# Mutating an antibody Fv against a DUF1659 protein

The binder covers a surface of the DUF1659 domain-containing protein from Terrilactibacillus laevilacticus where a largely hydrophobic helical face meets a lysine-bearing strand and neighbouring loops.

Target sequence: MASANTLSSALSLALDGGLDEKGKQILKKKSFRNVKATASQDAVYAVAQALAPLQTLPLIDIERTDVFQIHE

Starting design: VH: QVQLQESGPGLVKPSETLSLTCTVSGGSIIFISWTWIRQPPGKGLEWIGYIIFFILWDYNPSLKSRVTISVDTSKSQFSLKLSSVTAADTAVYYCATDAINEGNFLFHKPVWGHGTTVTVSS VL: DIQMTQSPSSVSASVGDRVTITCRASQGITYNLAWYQQKPGKAPKLLIYAVDILASGVPSRFSGSGSGTDFTLTISSLQPEDFATYYCQQFEDGTLTFGQGTKVEIK

Computed backbone of the complex, before any changes:
């Protein structure tokens, strides 16, 4: 029976920096290198939404990147 | 008005563990971040580590192998342990936090503790 | 992690002078750049966050600017109470790094 251990978990917030001269959206980022391995997607979403008012720019997107080691 | 106060032994022997506690007083504000920062005598500020919403965390890579940071919400306390100290760990240690107030979007006001001096000496 | 190189290390100026302090980042910073003021024996105080936004209660003589890797704190008309050390600080990549500090001395 295979199982997995979390090797890393990171969070990236994409924020609205407005439009450039060509009308393309400028994305600004705030990143965190470590997310508690056992945190649910609901918990991560809640944290990102709570952090949004502390940013000066509107929150567009929330990305979580997890890497797992798979073993028996 | 919310205040933070660092506490712990002011003198620590080399090779031992430095242990500090940051205690919150003066209100019932929801805190979102907990950070330790230090300043060696006559030198600049150096980040030690943080915990945000109990979920996001990180440590200064130069200290990571020796640092443990924890939060005890029942006691309104934020703790730092730094193992295997040397004279280079002599510094003023600060805790800092960001609090959330209703109306969220408008506040960006970190609260800093007063600092506590830790000397590493025989 | 992103390193911050701050200059000058010190500046001596008269009341009313315009003082400019710069920080250079080792990697691009999109907006997560702050400036702190620290007076002797006191904890640092936030002056500016998000490159150019004044923190609550900070006088309008303080301003921030910059983009990419180059950032500037400006004091438009130096006052006696502005004697302090100033630090830039980034929080873009999940690490926190401070510049080395700039000591502003009033003649």
């Amino acid at each position: 029976m295979a199982s997995a251990n979390t090797l890393s978990s990171a969070l990236s917030l994409a924020l609205d920096g407005g439009l450039d001269e060509k009308g393309k959206q400028i994305l600004k980022k705030k990143s965190f290198r470590n997310v508690k391995a056992t945190a649910s997607q609901d918990a991560v979403y809640a944290v990102a939404q709570a952090l949004a008012p502390l940013q000066t720019l509107p929150l567009i997107d929330i990305e979580r990147t997890d890497v797992f080691q798979i073993h028996e | 008005q919310v205040q933070l106060q660092e506490s712990g032994p002011g003198l620590v022997k080399p090779s031992e563990t430095l242990s500090l506690t940051c205690t919150v007083s003066g209100g019932s504000i929801i805190f979102i971040s907990w950070t330790w920062i230090r300043q060696p005598p006559g030198k600049g500020l150096e980040w030690i580590g943080y915990i945000i919403f109990f979920i996001l965390w990180d440590y200064n890579p130069s200290l990571k192998s020796r640092v443990t940071i924890s939060v005890d919400t029942s006691k309104s306390q934020f703790s730092l342990k730094l193992s295997s100290v040397t004279a280079a760990d002599t510094a003023v240690y600060y805790c800092a936090t960001d609090a959330i107030n209703e109306g969220n979007f408008l506040f960006h006001k970190p609260v800093w503790g007063h600092g506590t001096t830790v000397t590493v000496s025989s | 992690d992103i390193q911050m190189t701050q200059s000058p290390s010190s500046v001596s100026a008269s009341v009313g002078d315009r003082v400019t302090i710069t920080c250079r980042a080792s990697q691009g910073i999109t907006y997560n750049l702050a400036w702190y003021q620290q007076k002797p024996g006191k904890a640092p105080k936030l002056l500016i966050y998000a490159v150019d936004i004044l923190a609550s209660g900070v006088p309008s003589r303080f301003s921030g600017s910059g983009s990419g890797t180059d950032f500037t704190l400006t004091i438009s008309s130096l006052q006696p109470e502005d004697f302090a050390t100033y630090y830039c600080q980034q929080f873009e990549d999940g690490t926190l790094t401070f510049g080395q500090g700039t000591k502003v001395e009033i003649k």

The prefixes H: and L: mark the binder's heavy and light chains; target residues have none, and numbering is sequential along each chain. All structures and outcomes are computed predictions, unconfirmed by experiment.

## H:Ile32Pro + H:Phe105Gly + L:Glu92His

In the starting design, the first baseline, H:Ile32 rests on Leu54, H:Phe105 grazes Pro53, and L:Glu92 pairs its backbone with Ser31. Relative to the baseline, these mutations make a poorer predicted binder. The pose shifts, L:His92 hydrogen-bonds to Lys30, and H:Pro32 has no stable partner. Lost hydrophobic packing, including on Leu11 and Leu51, may contribute.

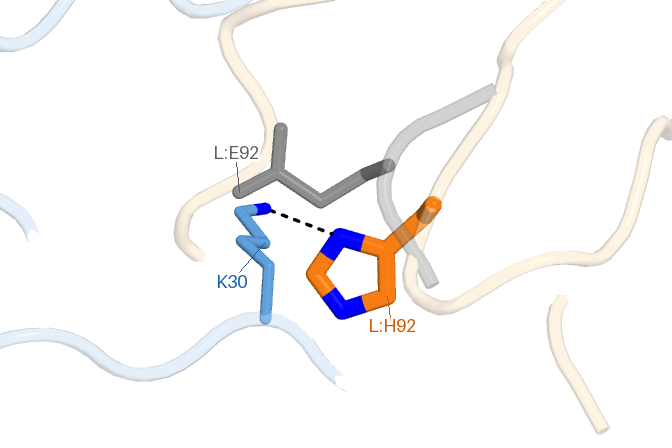
L:Glu92His beside Lys30, overlaid in the new pose, with the old side chain gray, the new orange and the target blue. Each close-up shows one of several predicted models, with close polar atoms joined by dashes; the text goes by what most predictions agree on, which may be fewer bonds.

## H:Ile55Arg + H:His108Arg + L:Tyr31Asn

H:Ile55 nestles among Ala39, Ala43 and Val47, H:His108 hydrogen-bonds to the Leu54 backbone, and L:Tyr31 contacts Leu15, Lys28, Gln55 and Leu57. In this variant, predicted binding is far weaker than in the baseline. No reliable pose emerges; arginine plausibly suits the nonpolar niche of H:Ile55 poorly.

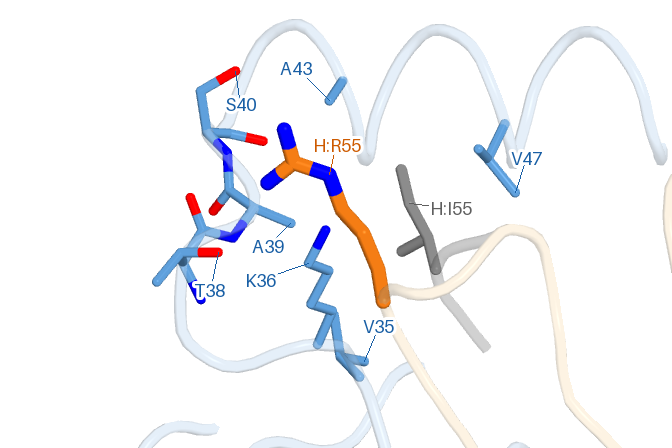
H:Ile55Arg, laid onto the earlier pose, near Ala39, Ala43 and Val47.

## H:Phe105Met + L:Asn32Tyr + L:Phe91Ile

H:Phe105 brushes Pro53, while L:Asn32 and L:Phe91 both pack against and hydrogen-bond to Lys30. For this design, the modelled interface binds worse. In a shifted pose, H:Met105 meets Pro53 and L:Tyr32 meets Leu54, but L:Ile91 only skims Phe32. Losing the Lys30 contacts may outweigh the gains.

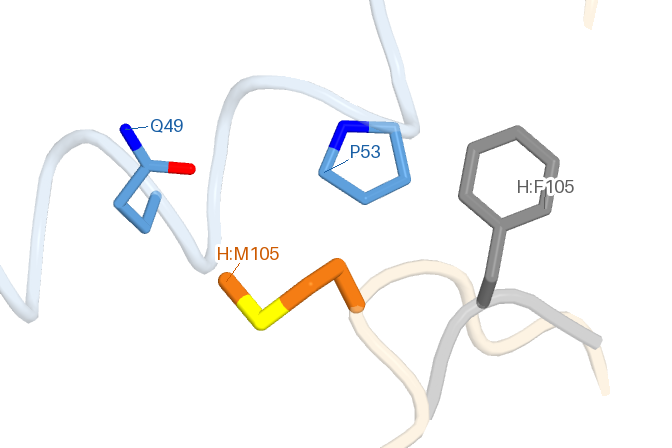
H:Phe105Met near Gln49 and Pro53, overlaid in the new pose.

## H:Asp58Glu + L:Thr30Asn + L:Tyr31Lys

H:Asp58 forms a salt bridge with Arg33, and L:Thr30 and L:Tyr31 lie against Lys28. The predicted effect on binding is strongly detrimental. The bridge disappears, and both light-chain positions move to Thr56. Repulsion between L:Lys31 and the strand's lysines is one possible cause.

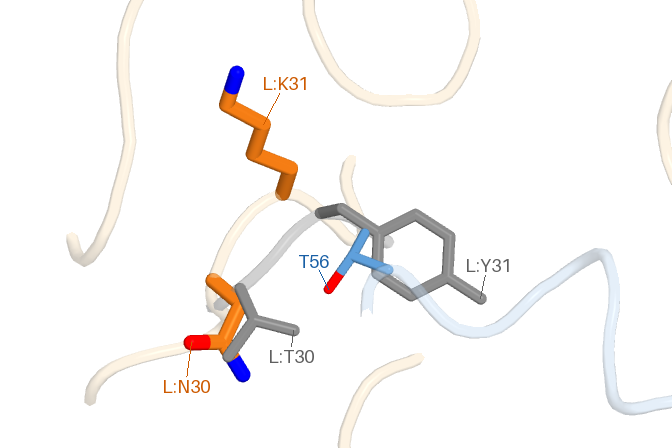
L:Tyr31Lys + L:Thr30Asn near Thr56, overlaid in the new pose.

## H:Tyr50Leu + H:Ile52Leu + H:Phe107Tyr

H:Ile52 and, marginally, H:Tyr50 touch Phe32, while H:Phe107 leans on Leu54. Considered together, the mutations are expected to worsen binding greatly. The binder cannot be placed reliably, so contacts do not explain the loss.

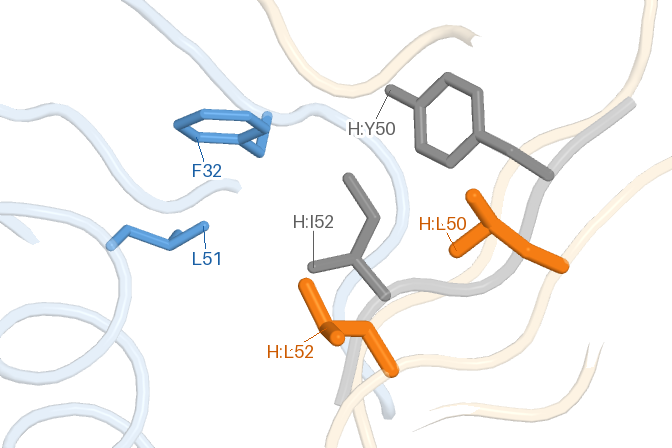
H:Ile52Leu + H:Tyr50Leu near Phe32 and Leu51.

## H:Ile55Thr + H:Leu56Asp + H:Tyr59Phe

H:Ile55 sits against the helix, H:Leu56 lies among Leu11, Phe32, Val35 and Val47, and H:Tyr59 grazes Arg33. Relative to the baseline, the mutations make a far poorer predicted binder. The pose is uncertain, but burying aspartate in that hydrophobic pocket would probably be costly.

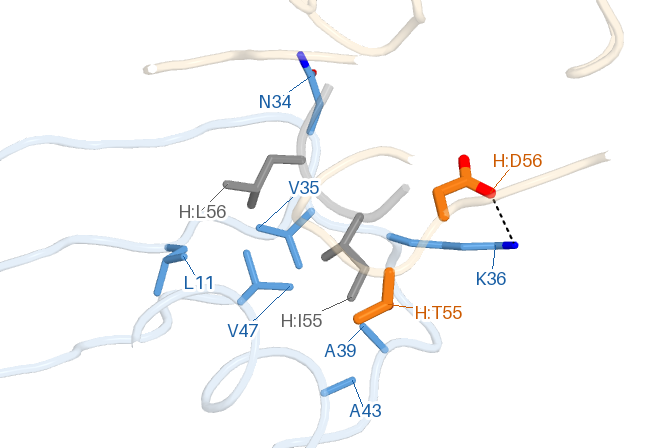
H:Ile55Thr + H:Leu56Asp near Leu11, Val35, Ala43 and Val47.

## H:Ile32Leu + H:Ile55Gln + L:Thr30Pro

H:Ile32 touches Leu54, H:Ile55 occupies its niche by Ala43, and L:Thr30 hydrogen-bonds to Lys28 and Lys29. In this variant, computed binding is much weaker. No dependable pose results. Glutamine may be too polar for the niche, and proline cannot donate hydrogen bonds.

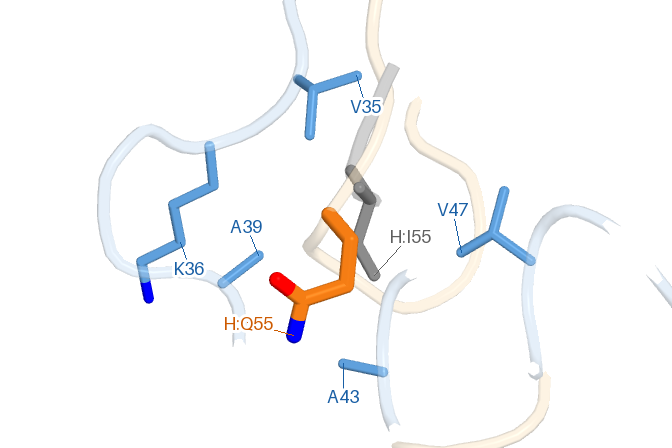
H:Ile55Gln near Ala39, Ala43 and Val47.

## H:Tyr50Phe + H:Leu56Thr + L:Thr95Ala

H:Tyr50 skims Phe32, H:Leu56 fills the adjacent pocket, and L:Thr95 meets Arg33. For this design, the interface is predicted to bind far worse. Placement is again unreliable; threonine may be too short and polar to replace leucine.

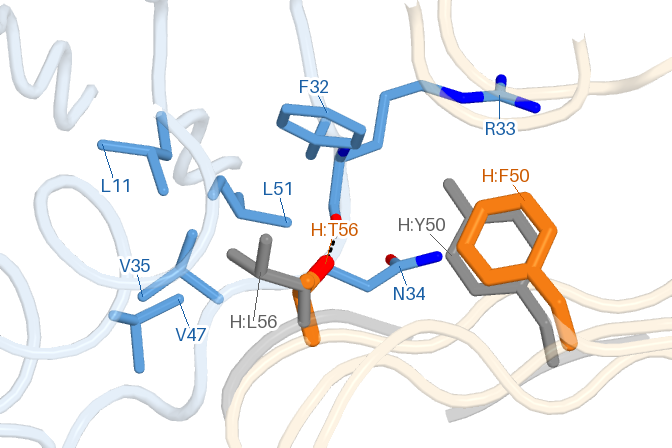
H:Leu56Thr + H:Tyr50Phe near Leu11, Phe32, Val35 and Val47.

## H:Ile32Gly + H:Ile52Thr + L:Ile53Glu

These isoleucines cover Leu54, Phe32 and Thr56, respectively. The modelled effect on binding is severely detrimental. The complex has no trustworthy arrangement, perhaps because nonpolar surface is removed at several sites together.

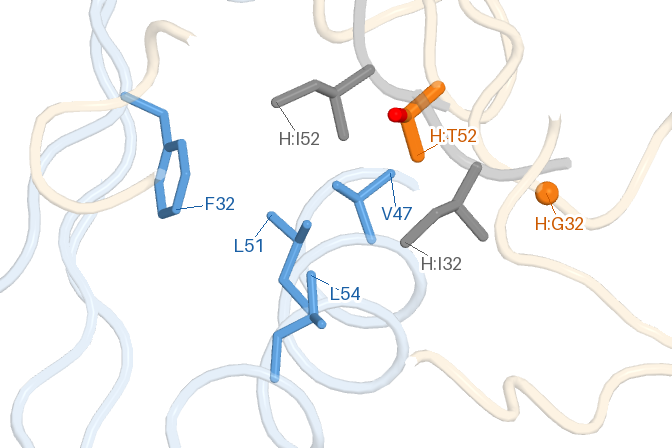
H:Ile52Thr + H:Ile32Gly near Phe32, Val47, Leu51 and Leu54.

## H:Phe54Asp + L:Thr30Tyr + L:Gly94Pro

H:Phe54 scarcely reaches Lys36, L:Thr30 engages Lys28 and Lys29, and L:Gly94 pairs its backbone with Ser31. Taken together, the mutations improve predicted binding, and this design becomes the baseline.

H:Asp54 forms a salt bridge with Lys36, L:Tyr30 lies against Lys28, and L:Pro94 packs against Lys30 and Phe32. The pose shifts: H:Ile52 moves from Phe32 to Leu51, and H:Trp57 gains Val35 and Lys36. Charge pairing and new packing probably help, although no mutation can be credited alone.

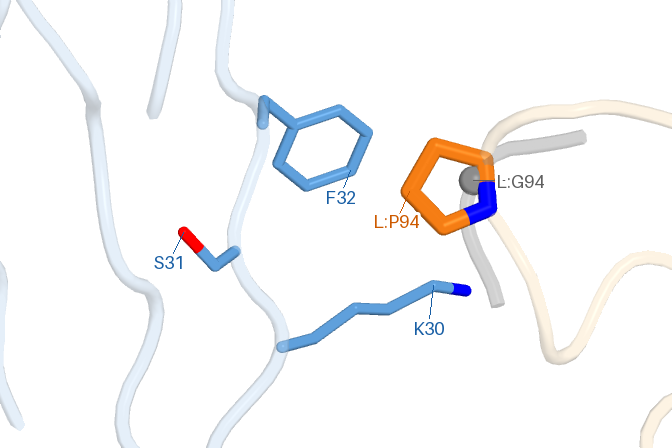
L:Gly94Pro near Lys30, Ser31 and Phe32, overlaid in the new pose.

## H:Leu56Tyr + H:Asp98Tyr + L:Phe91Asn

H:Leu56 still fills its pocket, H:Asp98 has no stable partner, and L:Phe91 now contacts Lys30 and Thr56. Relative to the new baseline, this is a poorer predicted binder. H:Tyr98 and L:Asn91 reach Leu54, but H:Tyr56 loses Leu11 and Val35, suggesting that its ring fits the pocket badly.

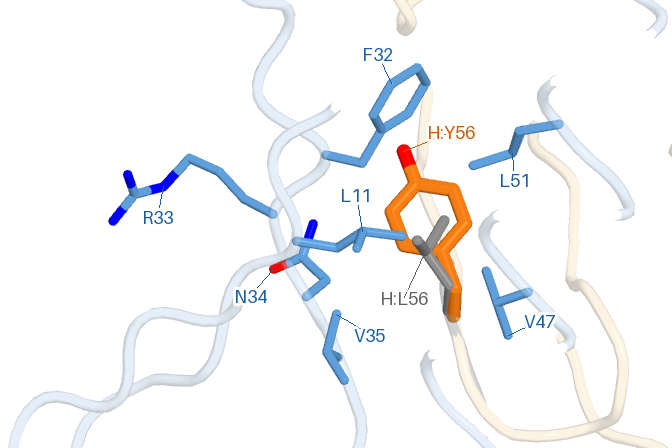
H:Leu56Tyr near Leu11, Phe32, Asn34, Val35 and Val47.

## H:Asp58Ser + H:Phe105Val + L:Asn32Lys

H:Asp58 hydrogen-bonds to Asn34 and L:Asn32 to Thr56, while H:Phe105 makes no lasting contact. In this variant, predicted binding is far weaker. H:Val105 reaches Pro53, H:Ser58 only brushes Asn34, and L:Lys32 moves to Leu54 and Gln55. Disrupted hydrogen bonding, including that of L:Tyr49 to Leu54, may be responsible.

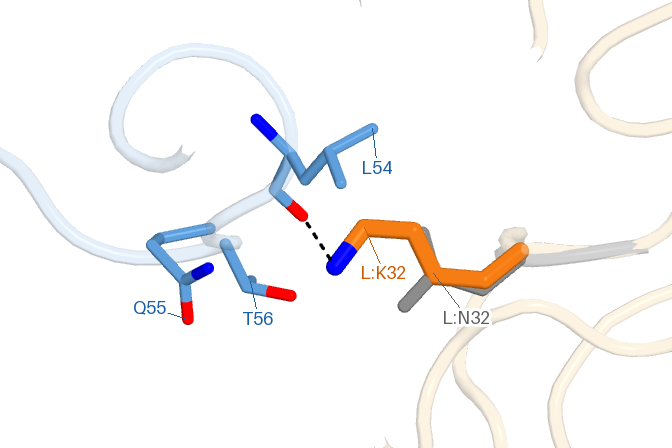
L:Asn32Lys near Leu54, Gln55 and Thr56, overlaid in the new pose.

## H:Phe53Met + H:Trp57Met + L:Asn32Thr

H:Phe53 covers Ala46, Val47 and Ala50, H:Trp57 spans Asn34 to Lys36, and L:Asn32 holds Thr56. For this design, the computed interface binds much worse. H:Met53 loses Ala50, L:Thr32 leaves Thr56, and H:Met57 keeps only its backbone hydrogen bonds, hinting that the indole's broad packing matters.

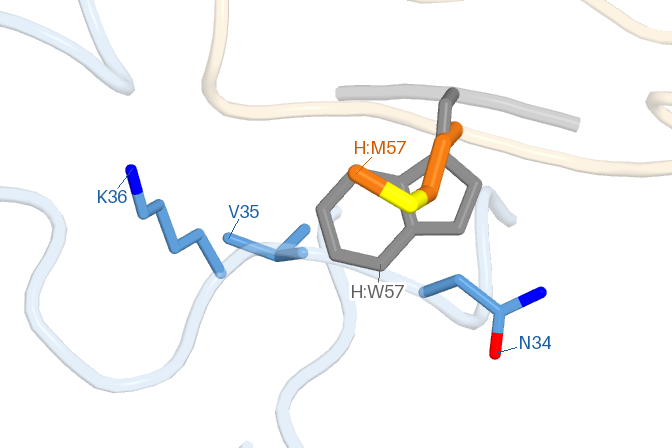
H:Trp57Met beside Asn34, Val35 and Lys36.

## H:Asp58Glu + H:Asp98Trp + L:Glu92Asp

H:Asp58 hydrogen-bonds to Asn34, H:Asp98 lacks a steady partner, and L:Glu92 forms a salt bridge with Lys28 and a backbone hydrogen bond to Lys30. The predicted effect on binding is favorable, and these mutations join the baseline.

H:Glu58 keeps Asn34 and adds Phe32 and the Arg33 backbone, L:Asp92 retains the salt bridge, and H:Trp98 makes no persistent contact. Glutamate's longer reach may help in this pose, but its presence in an earlier losing design suggests that context matters.

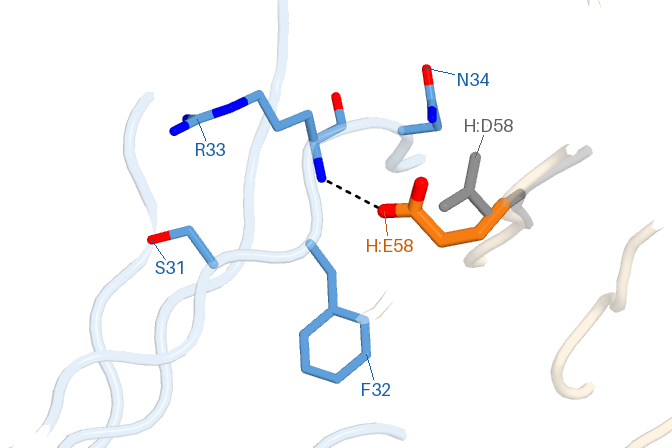
H:Asp58Glu beside Phe32, Arg33 and Asn34.

## H:Phe105Leu + L:Asn32Gln + L:Pro94Phe

H:Phe105 now rests on Pro53, L:Asn32 on Thr56, and L:Pro94 on Lys30 and Phe32. Considered together, the mutations are expected to worsen binding. L:Phe94 adds Leu51 and Gln55, but H:Leu105 disengages, L:Gln32 leaves Thr56, and H:Glu58 loses its hydrogen bonds. The added packing apparently fails to compensate.

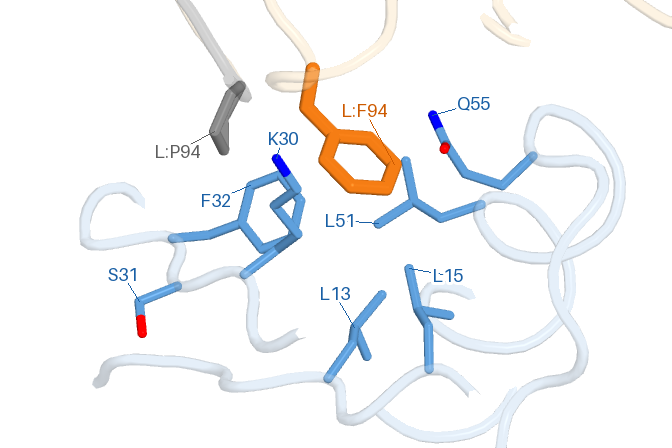
L:Pro94Phe near Lys30, Phe32, Leu51 and Gln55.

## H:Ile32Leu + H:Phe53Ser + H:Glu102Arg

H:Ile32 touches Ala50, H:Phe53 covers Val47 and Ala50, and H:Glu102 has no stable contact. Relative to the baseline, the mutations make a roughly equivalent predicted binder and are not carried forward. H:Ser53 only grazes Val47, and H:Arg102 remains unengaged. New packing by H:Leu32 on Leu54 and H:Ile55 on Lys36 and Val44 may offset the missing ring.

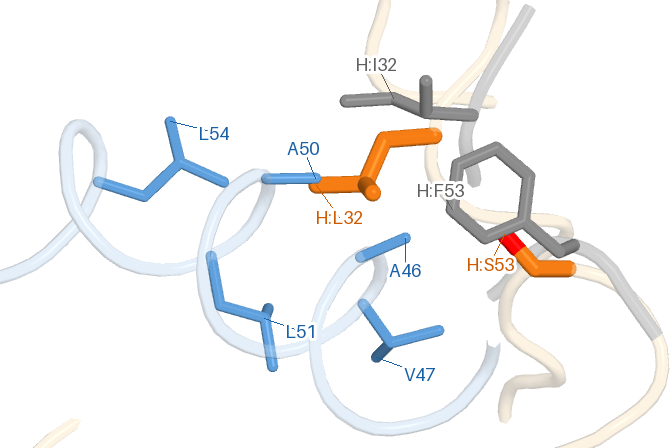
H:Ile32Leu + H:Phe53Ser near Val47, Ala50 and Leu54.

## H:Ile52Leu + L:Tyr31Phe + L:Phe91Thr

H:Ile52 contacts Val47 and Leu51, while L:Phe91 and, lightly, L:Tyr31 touch Thr56. In this variant, predicted binding is weaker than in the baseline. L:Phe31 settles on Thr56 as L:Thr91 leaves it, H:Leu52 loses Val47, and H:Leu56 loses Leu11. Altered branching at H:52 may loosen the hydrophobic cluster.

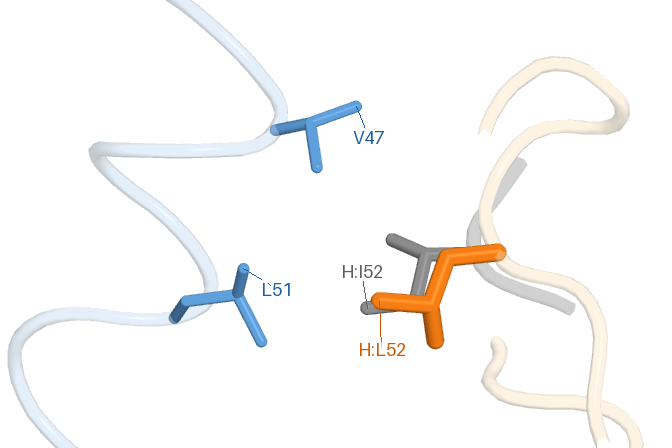
H:Ile52Leu beside Val47 and Leu51.

## H:Phe54Asp + H:Asp58Glu + H:Asp98Trp + L:Thr30Tyr + L:Glu92Asp + L:Gly94Pro

The best design overall carries these mutations. Its interface is modelled with confidence, and it is predicted to bind far better than the starting design.

Final sequence: VH: QVQLQESGPGLVKPSETLSLTCTVSGGSIIFISWTWIRQPPGKGLEWIGYIIFDILWEYNPSLKSRVTISVDTSKSQFSLKLSSVTAADTAVYYCATWAINEGNFLFHKPVWGHGTTVTVSS VL: DIQMTQSPSSVSASVGDRVTITCRASQGIYYNLAWYQQKPGKAPKLLIYAVDILASGVPSRFSGSGSGTDFTLTISSLQPEDFATYYCQQFDDPTLTFGQGTKVEIK

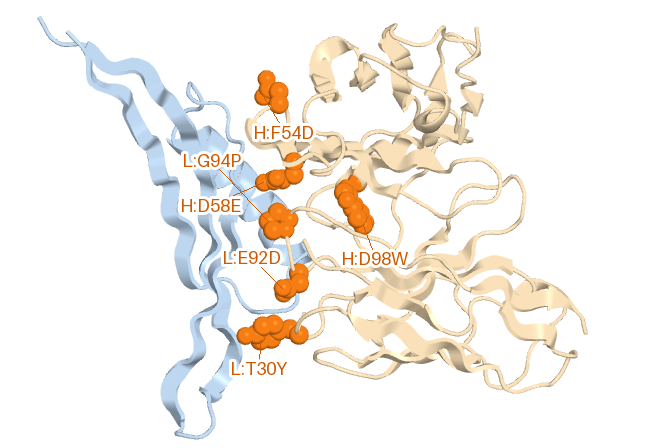
The final complex, with the target pale blue, the binder pale orange and mutated side chains as orange spheres.

## What the target asks of a binder

The predictions favor a hydrophobic CDR-H2 anchor: H:Ile52 and H:Ile55 against the helix, H:Leu56 in the pocket by Leu11, and H:Trp57 across Asn34 to Lys36, secured by backbone hydrogen bonds. Around it they favor acidic side chains, with H:Asp54 facing Lys36, L:Asp92 facing Lys28, and H:Glu58 reaching Arg33 and Asn34. The light chain also supplies a short amide, L:Asn32, for Thr56, and packing rings at L:Tyr30, L:Phe91 and L:Pro94.

The predictions disfavor polar or charged replacements at H:52, H:55 and H:56, and every design replacing H:Ile52, H:Trp57, L:Tyr31, L:Asn32 or L:Phe91 fares worse, whereas H:Phe53 appears more negotiable. Because mutations always arrive in groups, each positional preference remains an inference.